# Designing a nanobody against the L18 ribosomal protein Heart Stopper

The target is the L18 ribosomal protein Heart Stopper from flowering plants (Mesangiospermae), or possibly one domain of it.

Target sequence: MEPFTLDVFISKRFVSASVTHRVTCRQVAVAGTNSKDIKAVLRSRSDIPACLAIGRILAERGREGDVYTASYTRRERGKFEGKIRAVVQSLFDNGIDIKVYLD

The binder is a 123-residue nanobody, starting from: EVQLVESGGGLVQPGGSLRLSCAASGFDFEYSSMSWVRQAPGKGLEWVAVIRGANSRTDYVDSVKGRFTISRDNAKKSLYLQMNSLRAEDTAVYYCARVEISLSYLGFLFPVRGQGTLVTVSS

The predicted pose of the binder on its target:
Amino acid sequence: MEPFTLDVFISKRFVSASVTHRVTCRQVAVAGTNSKDIKAVLRSRSDIPACLAIGRILAERGREGDVYTASYTRRERGKFEGKIRAVVQSLFDNGIDIKVYLD
Amino acid sequence: EVQLVESGGGLVQPGGSLRLSCAASGFDFEYSSMSWVRQAPGKGLEWVAVIRGANSRTDYVDSVKGRFTISRDNAKKSLYLQMNSLRAEDTAVYYCARVEISLSYLGFLFPVRGQGTLVTVSS
């Protein structure tokens, strides 16, 4: 079991993702389209490019906290799966391995 | 339009070396994770190596660790596989592929790949 977990929060108007230490519950990194610095550089807050940007930024912040692998448990099928995949793909492309679990 | 063109395959004796190349076009190569996959006669696709886009982090299937090296040149939009200490079991068609993560299938998918280049390792 990986020591870090990825949580992804998606609505029609925003995307946010965080990496948390599973045991201590300490949030190591977070990135969301509603934060001031990220909002300032995005054209849109909830499209696929926004998801890719959140993944890239989260990867940078995660590496600063020495995170290189995290787990993601797939929750609801059919809702925002394309956007969740984009976040996970971007994390992988930017050097954080995501292990996906079914449940 | 996305294109991946592999080259550098051929016939080589066991213990020999080959360097495979892949020319990429039609997508943001610099930010894409790329992989070499291979298909031995009568077998399915096997992932061999991956290199991430942003920080060029690499990983390999255990059977090729220490013998194969994946690399990229983003300026030339090219992916490479240096294969050393080749063995008969390395005989396969080698494909250059863009890596897609699947939430449904646990693992890598390779829907975008080239035509392949044949590597034959034989005495």
């Amino acid at each position: 079991m990986e020591p870090f977990t990825l949580d992804v929060f998606i609505s029609k108007r925003f995307v946010s993702a965080s990496v948390t230490h599973r045991v201590t519950c300490r949030q190591v990194a977070v990135a969301g389209t509603n934060s001031k610095d990220i909002k300032a550089v995005l054209r849109s807050r909830s499209d696929i490019p926004a998801c890719l940007a959140i993944g890239r930024i989260l990867a940078e912040r995660g590496r600063e906290g020495d995170v290189y692998t995290a787990s993601y448990t797939r929750r609801e099928r059919g809702k925002f799966e394309g956007k969740i995949r984009a976040v996970v793909q971007s994390l992988f492309d930017n050097g954080i391995d995501i292990k996906v679990y079914l449940d | 339009e996305v294109q991946l063109v592999e080259s550098g395959g051929g016939l080589v004796q066991p213990g020999g070396s080959l360097r495979l190349s892949c020319a990429a076009s039609g997508f943001d190569f610099e930010y894409s994770s790329m992989s070499w996959v291979r298909q031995a006669p009568g077998k399915g696709l096997e992932w061999v190596a991956v290199i991430r886009g942003a920080n060029s982090r690499t990983d390999y299937v255990d059977s090729v660790k220490g013998r194969f090296t994946i690399s990229r040149d983003n300026a030339k939009k090219s992916l490479y596989l240096q294969m050393n200490s080749l063995r008969a079991e390395d005989t396969a068609v080698y494909y250059c592929a863009r890596v897609e993560i699947s939430l449904s299938y646990l693992g890598f998918l390779f829907p975008v790949r080239g035509q392949g280049t044949l590597v034959t390792v034989s005495s």

The target site includes a helix bearing Ile84, Arg85, Val88, Gln89, Phe92, Asp93 and Asn94, the loop at Gly95, and the strand residues Arg74, Asp97 and Val100. Numbering runs sequentially along each chain and follows no antibody scheme. All structures and binding changes here are computed predictions, not measurements.

## 1. Y31I and S104R

Is the Y31I, S104R variant a better binder than the starting design?

Yes, it is predicted to bind better, and both mutations are kept. Position 31 in CDR1 only grazes target Asp93, before and after. In CDR3, Arg104 retains serine's slight contact with target Arg74 and also brushes Glu81. Charge attraction may help, but such faint contacts explain little.

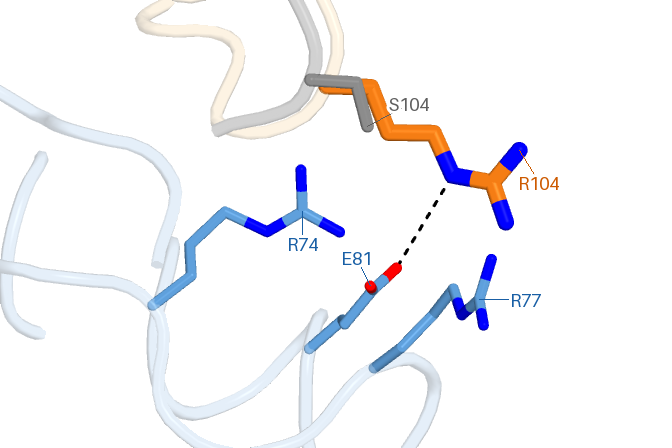
S104R near target Arg74, Arg77 and Glu81, with the old side chain gray, the new one orange and target residues blue. These views use one predicted model apiece and draw its polar contacts as dashes; the text goes by what most predictions agree on, which may be fewer bonds.

## 2. L103S and L106G

Suppose L103S and L106G are introduced. What happens to binding?

It is predicted to weaken sharply, so neither is kept. These CDR3 leucines both rest against target Val100, and Leu103 also meets target Ile84 and Arg85. The variant cannot be placed reliably, plausibly because serine and glycine offer so little hydrophobic surface.

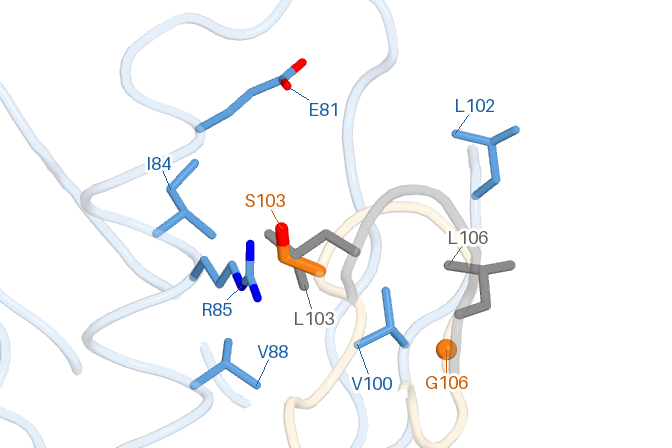
L103S and L106G with target Ile84, Arg85, Val88 and Val100.

## 3. G53V and I101T

Could G53V with I101T weaken the interaction?

Yes, a large loss is predicted, and the pair is dropped. Binder Gly53 makes a backbone hydrogen bond to target Asp93, while binder Ile101 lies against target Val88, Gln89 and Phe92. Valine may crowd CDR2, or threonine may be too polar, but there is no trustworthy complex to inspect.

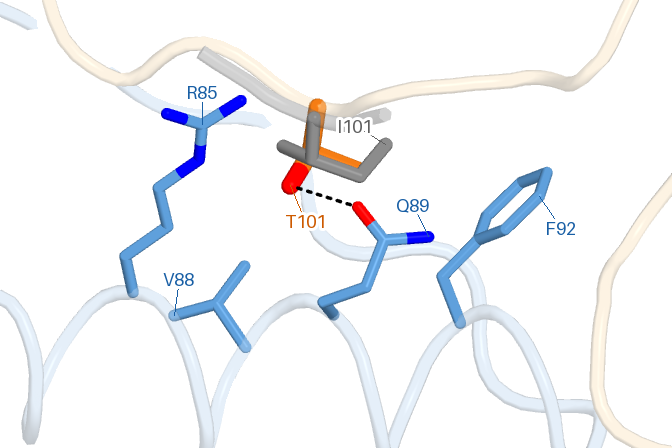
I101T with target Arg85, Val88, Gln89 and Phe92.

## 4. V99I and R104Y

Would ordering V99I with R104Y give me a better binder?

No, expect a much worse one. Binder Val99 touches target Phe92 and bonds through its backbone to Gln89, whereas binder Arg104 is peripheral. Isoleucine might overfill a snug space, and tyrosine removes a charge. With the variant's position uncertain, neither can be singled out.

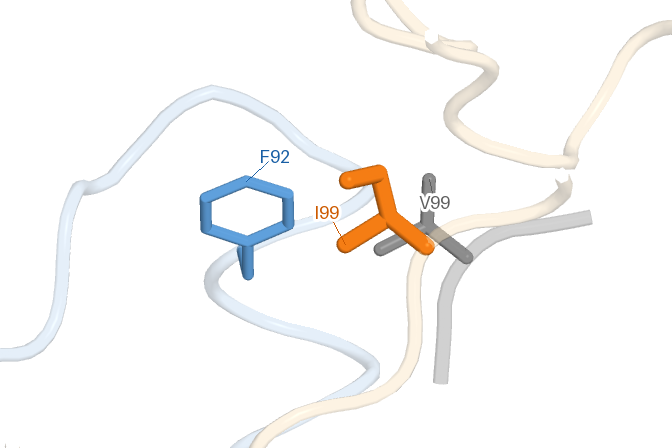
V99I beside target Phe92.

## 5. L106F

How does L106F affect recognition of the target?

Predicted recognition suffers, so leucine stays. Binder Leu106 sits against target Val100, but phenylalanine lies against target Lys99 instead. Giving up a hydrophobic partner may be the cost in this setting.

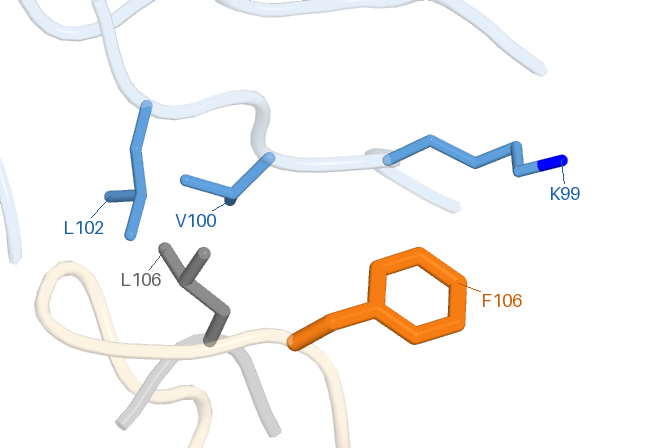
L106F with target Lys99, Val100 and Leu102.

## 6. I101N and L106M

Is the I101N, L106M variant better than the best design so far?

No, it is predicted to be far poorer, and no dependable binding arrangement emerges. Asparagine puts a polar amide where isoleucine covers target Val88 and Phe92, a plausible mismatch. Replacing the leucine beside target Val100 with flexible methionine could also contribute.

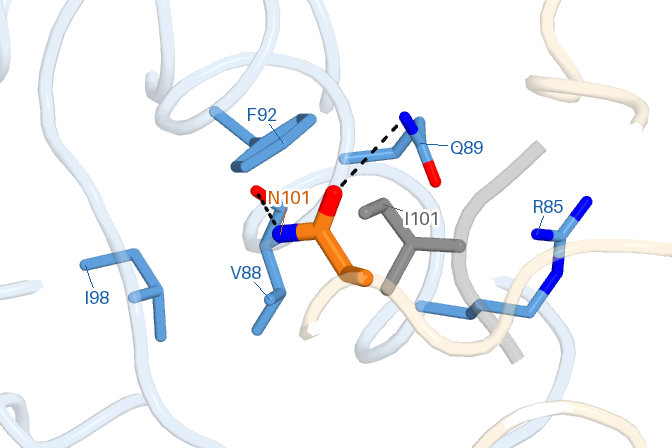
I101N with target Val88, Gln89, Phe92 and Ile98.

## 7. F108W

What happens to binding if F108W is introduced?

It is predicted to improve, and Trp108 is carried forward. Both rings at this CDR3 position contact target Phe92, though binder Val50 now loses its own contact with that residue. The larger indole may cover the target's ring more effectively.

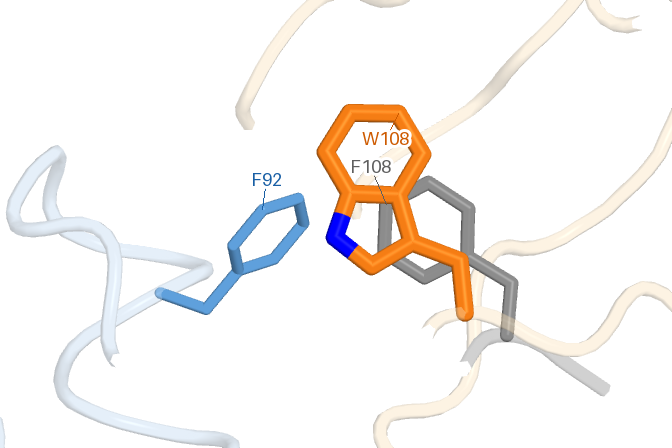
F108W beside target Phe92.

## 8. N55S and L103S

Could N55S with L103S weaken the interaction?

Yes, the prediction is much weaker, with no reliable placement, and neither is kept. Binder Asn55 only skims the site around target Asn94. Binder Leu103 nestles among target Ile84, Arg85 and Val100, so shrinking it to a polar serine is the likelier cause.

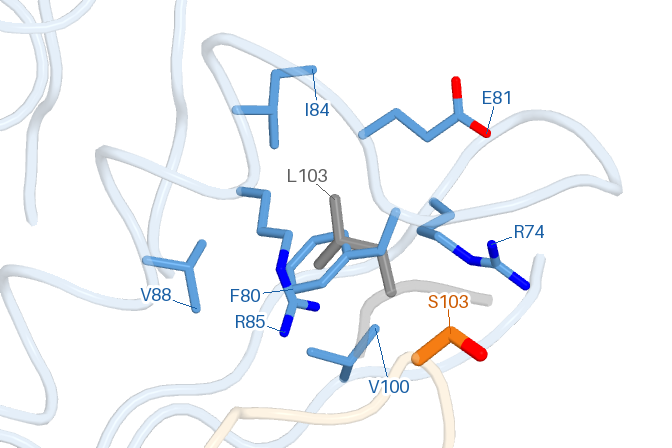
L103S with target Arg74, Ile84, Arg85 and Val100.

## 9. D59E and I101M

Would ordering D59E with I101M improve on what I have?

No, a worse binder is predicted. Glutamate leaves binder position 59 negative near the negative target Asp97. Methionine keeps isoleucine's side-chain partners and reaches target Ile98, but the backbone bond to target Arg85 disappears, and binder Leu106 leaves target Val100. The longer side chain may shift CDR3.

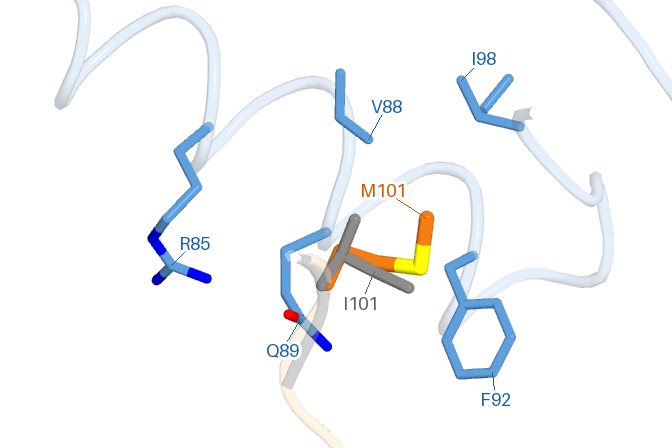
I101M with target Arg85, Val88, Gln89, Phe92 and Ile98.

## 10. A54G, N55S and S56D

How do A54G, N55S and S56D together affect recognition?

Modelled recognition improves, and all three CDR2 mutations are kept. Gly54 preserves the backbone bond to target Asp93, while Ser55 takes over from Ala54 against target Asn94. Position 56 has no lasting contact either way.

Binder Arg52 gains a hydrogen bond to the backbone of target Phe92, and binder Arg57 settles against target Gly95. The loop seems to seat more closely, though no single mutation can take the credit.

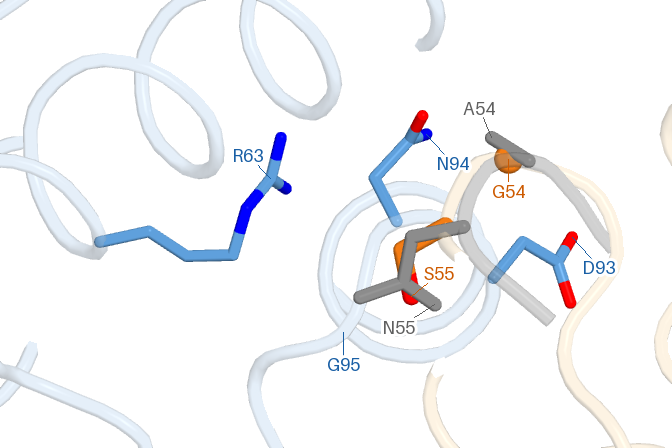
A54G and N55S with target Arg63, Asp93, Asn94 and Gly95.

## 11. W108F

Is the W108F variant better than the best design so far?

No, it is predicted to be poorer, so tryptophan stays. Phenylalanine still meets target Phe92, and binder Val50 regains its contact there, apparently without making up for the smaller ring. Tryptophan is thus preferred with either version of CDR2.

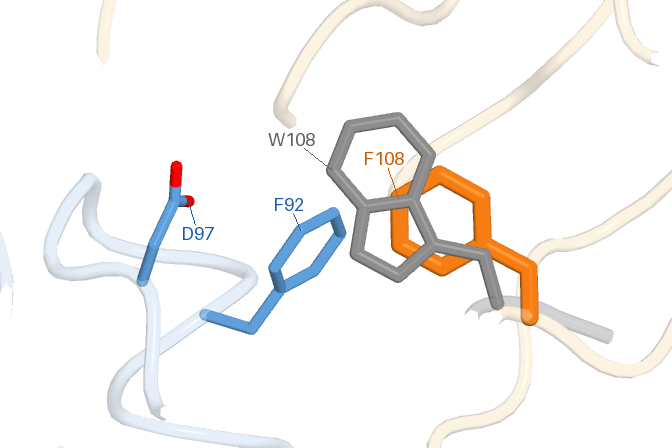
W108F with target Phe92 and Asp97.

## 12. G54N, R57N and I101Y

Suppose G54N, R57N and I101Y are introduced. What happens to binding?

It is expected to weaken greatly. Asn54 loses the backbone bond to target Asp93. Short, neutral Asn57 gives up arginine's salt bridge to target Asp97 and its bonds to the Tyr68 and Gly95 backbones. Binder Tyr101 reaches target Val100 but leaves Phe92 and Arg85. Any of these losses could matter.

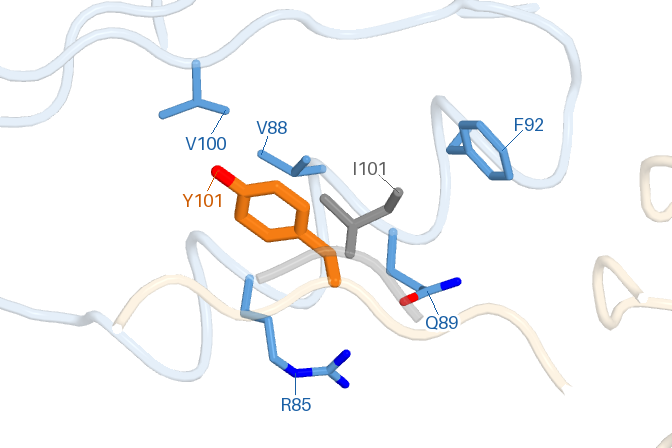
I101Y with target Arg85, Val88, Gln89, Phe92 and Val100.

## 13. S33Y and S55T

Could S33Y with S55T weaken the interaction?

Yes, severely, according to the prediction. Ser33 in CDR1 touches target Phe92 and hydrogen-bonds to Asp93, while binder Ser55 adjoins target Asn94. Tyrosine may not fit, and threonine adds bulk too, but the modelled complex is too uncertain to confirm crowding.

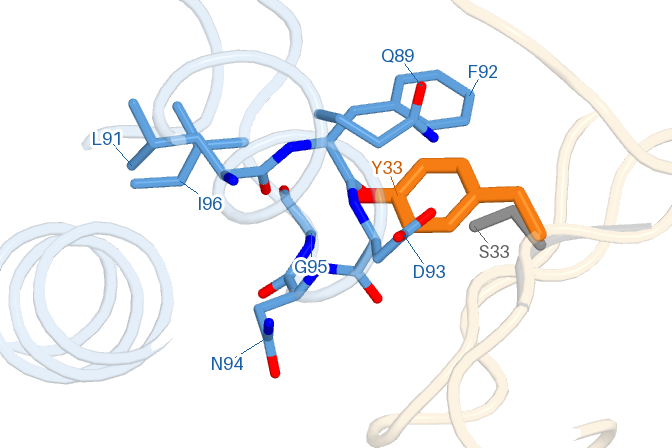
S33Y, overlaid on the earlier design's pose, with target Gln89, Phe92 and Asp93.

## 14. L103P

Would ordering L103P give me a better binder?

No, expect a worse one. Proline keeps target Ile84 and Arg85 and adds Tyr72, but loses Val100 and the backbone bond to Arg74. Binder Ile101 also loses its bond to target Arg85, which now forms a salt bridge with binder Glu100. Proline's rigid ring and missing backbone NH probably disturb the loop's fit.

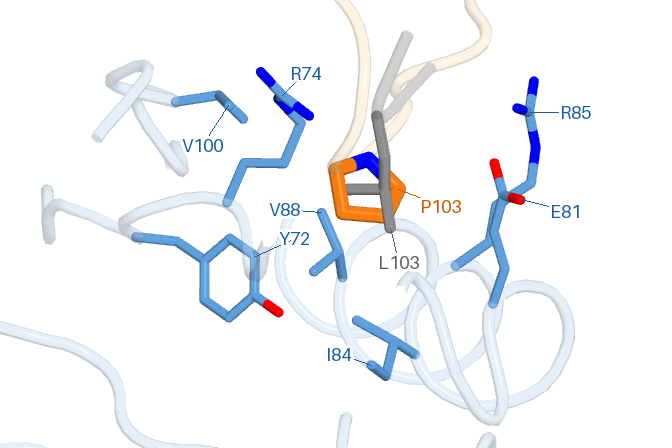
L103P with target Tyr72, Arg74, Ile84, Arg85 and Val100.

## 15. I101R

What does I101R do to recognition?

Predicted recognition suffers badly, leaving no convincing bound arrangement. This lone mutation shows that binder position 101 matters in itself. A long, charged side chain is probably ill suited to the surface that isoleucine covers on target Val88 and Phe92.

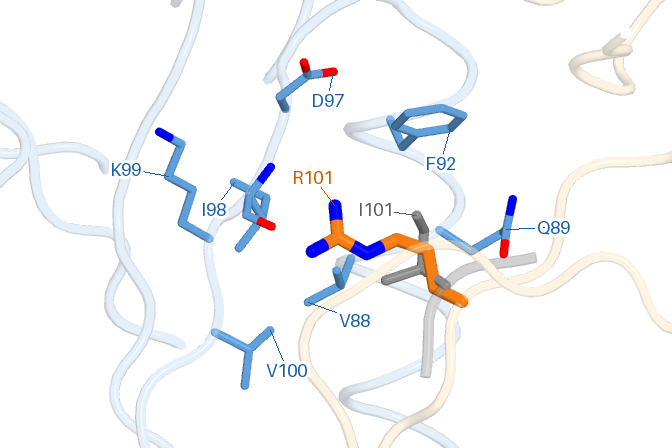
I101R, overlaid on the earlier design's pose, with target Val88, Gln89, Phe92 and Ile98.

## 16. I101V and L106F

Is the I101V, L106F variant better than the best design so far?

No, they are predicted to be on par, and the pair is not adopted. Valine, also branched and hydrophobic, preserves isoleucine's contacts. Binder Phe106 only brushes target Val100 and Tyr101. Since L106F alone fares worse in variant 5, valine or the intervening mutations may offset its cost.

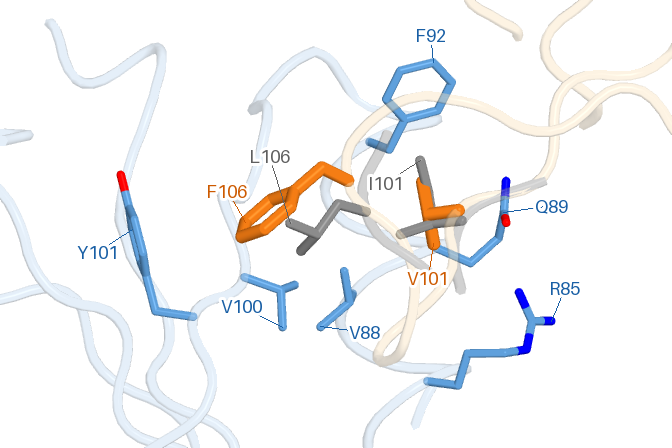
I101V and L106F with target Val88, Phe92, Val100 and Tyr101.

## 17. G54S and S55N

What happens to binding if G54S and S55N are introduced?

It is predicted to fall steeply. Ser54 keeps the bond to target Asp93 and touches Asn94, but binder Asn55 disengages, and binder Arg52 loses its bond to the target's Phe92 backbone. This resembles CDR2 before variant 10, suggesting that the Gly54 and Ser55 pairing helps seat the loop.

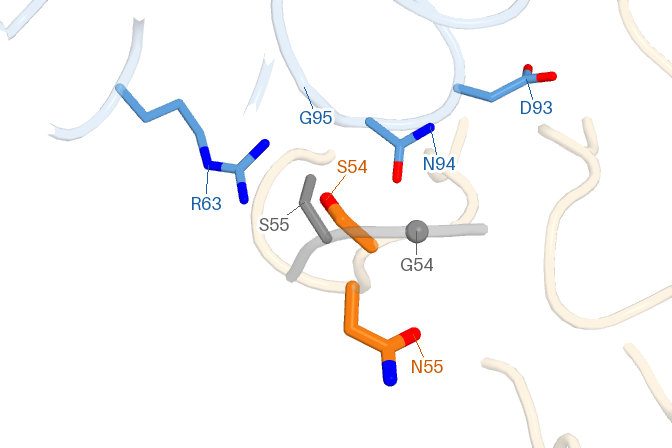
G54S and S55N with target Arg63, Asp93, Asn94 and Gly95.

## 18. R52H and I101Y

Could R52H with I101Y weaken the interaction?

Yes, the computed loss is large. Binder His52 stays against target Phe92, but both it and binder Arg57 now lack a salt bridge to target Asp97. Histidine is probably too short and too weakly charged to replace arginine. Binder Tyr101 again loses target Phe92 and Arg85, so the cause may be shared.

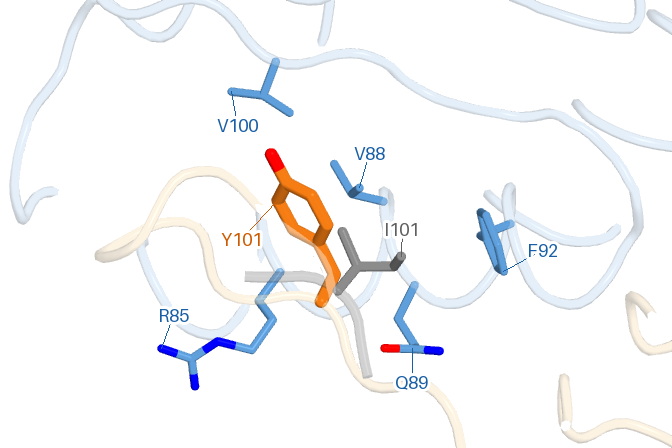
I101Y with target Arg85, Val88, Gln89, Phe92 and Val100.

## 19. G54A, R104S and W108F

Would ordering G54A, R104S and W108F together give me a better binder?

No, restoring these starting residues is predicted to give a far worse one. Ala54 adds contact with target Asn94, Ser104 grazes target Arg74, and Phe108 still meets target Phe92. W108F is unfavorable alone, but these modest contact changes do not explain the size of the drop.

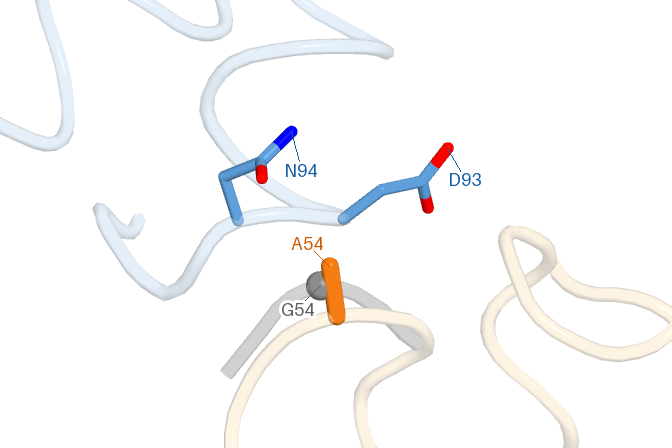
G54A with target Asp93 and Asn94.

## The final design

Variant 10 is the overall best, carrying Y31I, A54G, N55S, S56D, S104R and F108W. It is predicted to bind far better than the start, with moderate confidence in the modelled interface.

Final sequence: EVQLVESGGGLVQPGGSLRLSCAASGFDFEISSMSWVRQAPGKGLEWVAVIRGGSDRTDYVDSVKGRFTISRDNAKKSLYLQMNSLRAEDTAVYYCARVEISLRYLGWLFPVRGQGTLVTVSS

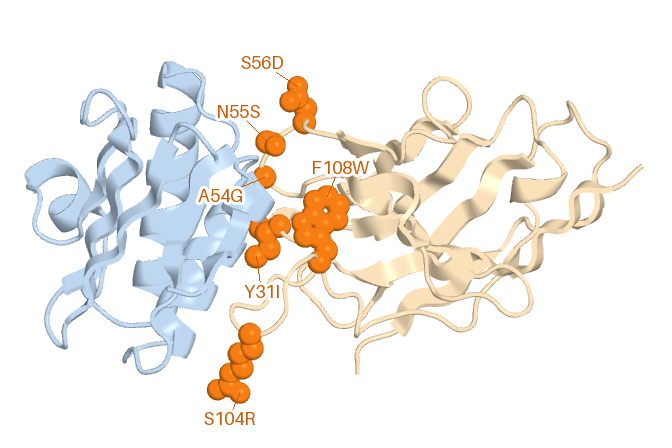
The final complex, with the target pale blue, the binder pale orange and side chains that differ from the start as orange spheres.

## What this target wants from a binder

The predictions favor a hydrophobic CDR3 against the target helix. Binder Val99, Ile101 and Trp108 gather around target Phe92, with tryptophan preferred to phenylalanine at 108. Position 101 suits a compact, branched hydrophobic residue: isoleucine, or possibly valine. Leucines at 103 and 106 extend the cover to target Val100, while the loop's backbone bonds to target Arg74, Arg85 and Gln89.

Beside target Asp93 and Asn94, they favor small binder residues: Ser33, Gly53, Gly54 and Ser55. Binder Arg52 and Arg57 supply the reach and positive charge to pair with target Asp97.

The clearest things to avoid, each tested alone, are arginine at 101 and proline at 103, with mixed evidence against phenylalanine at 106. Combined mutations also argue, less directly, against polar or aromatic residues at 101, serine at 103, added bulk at 33 or 53 to 55, and removing either CDR2 arginine.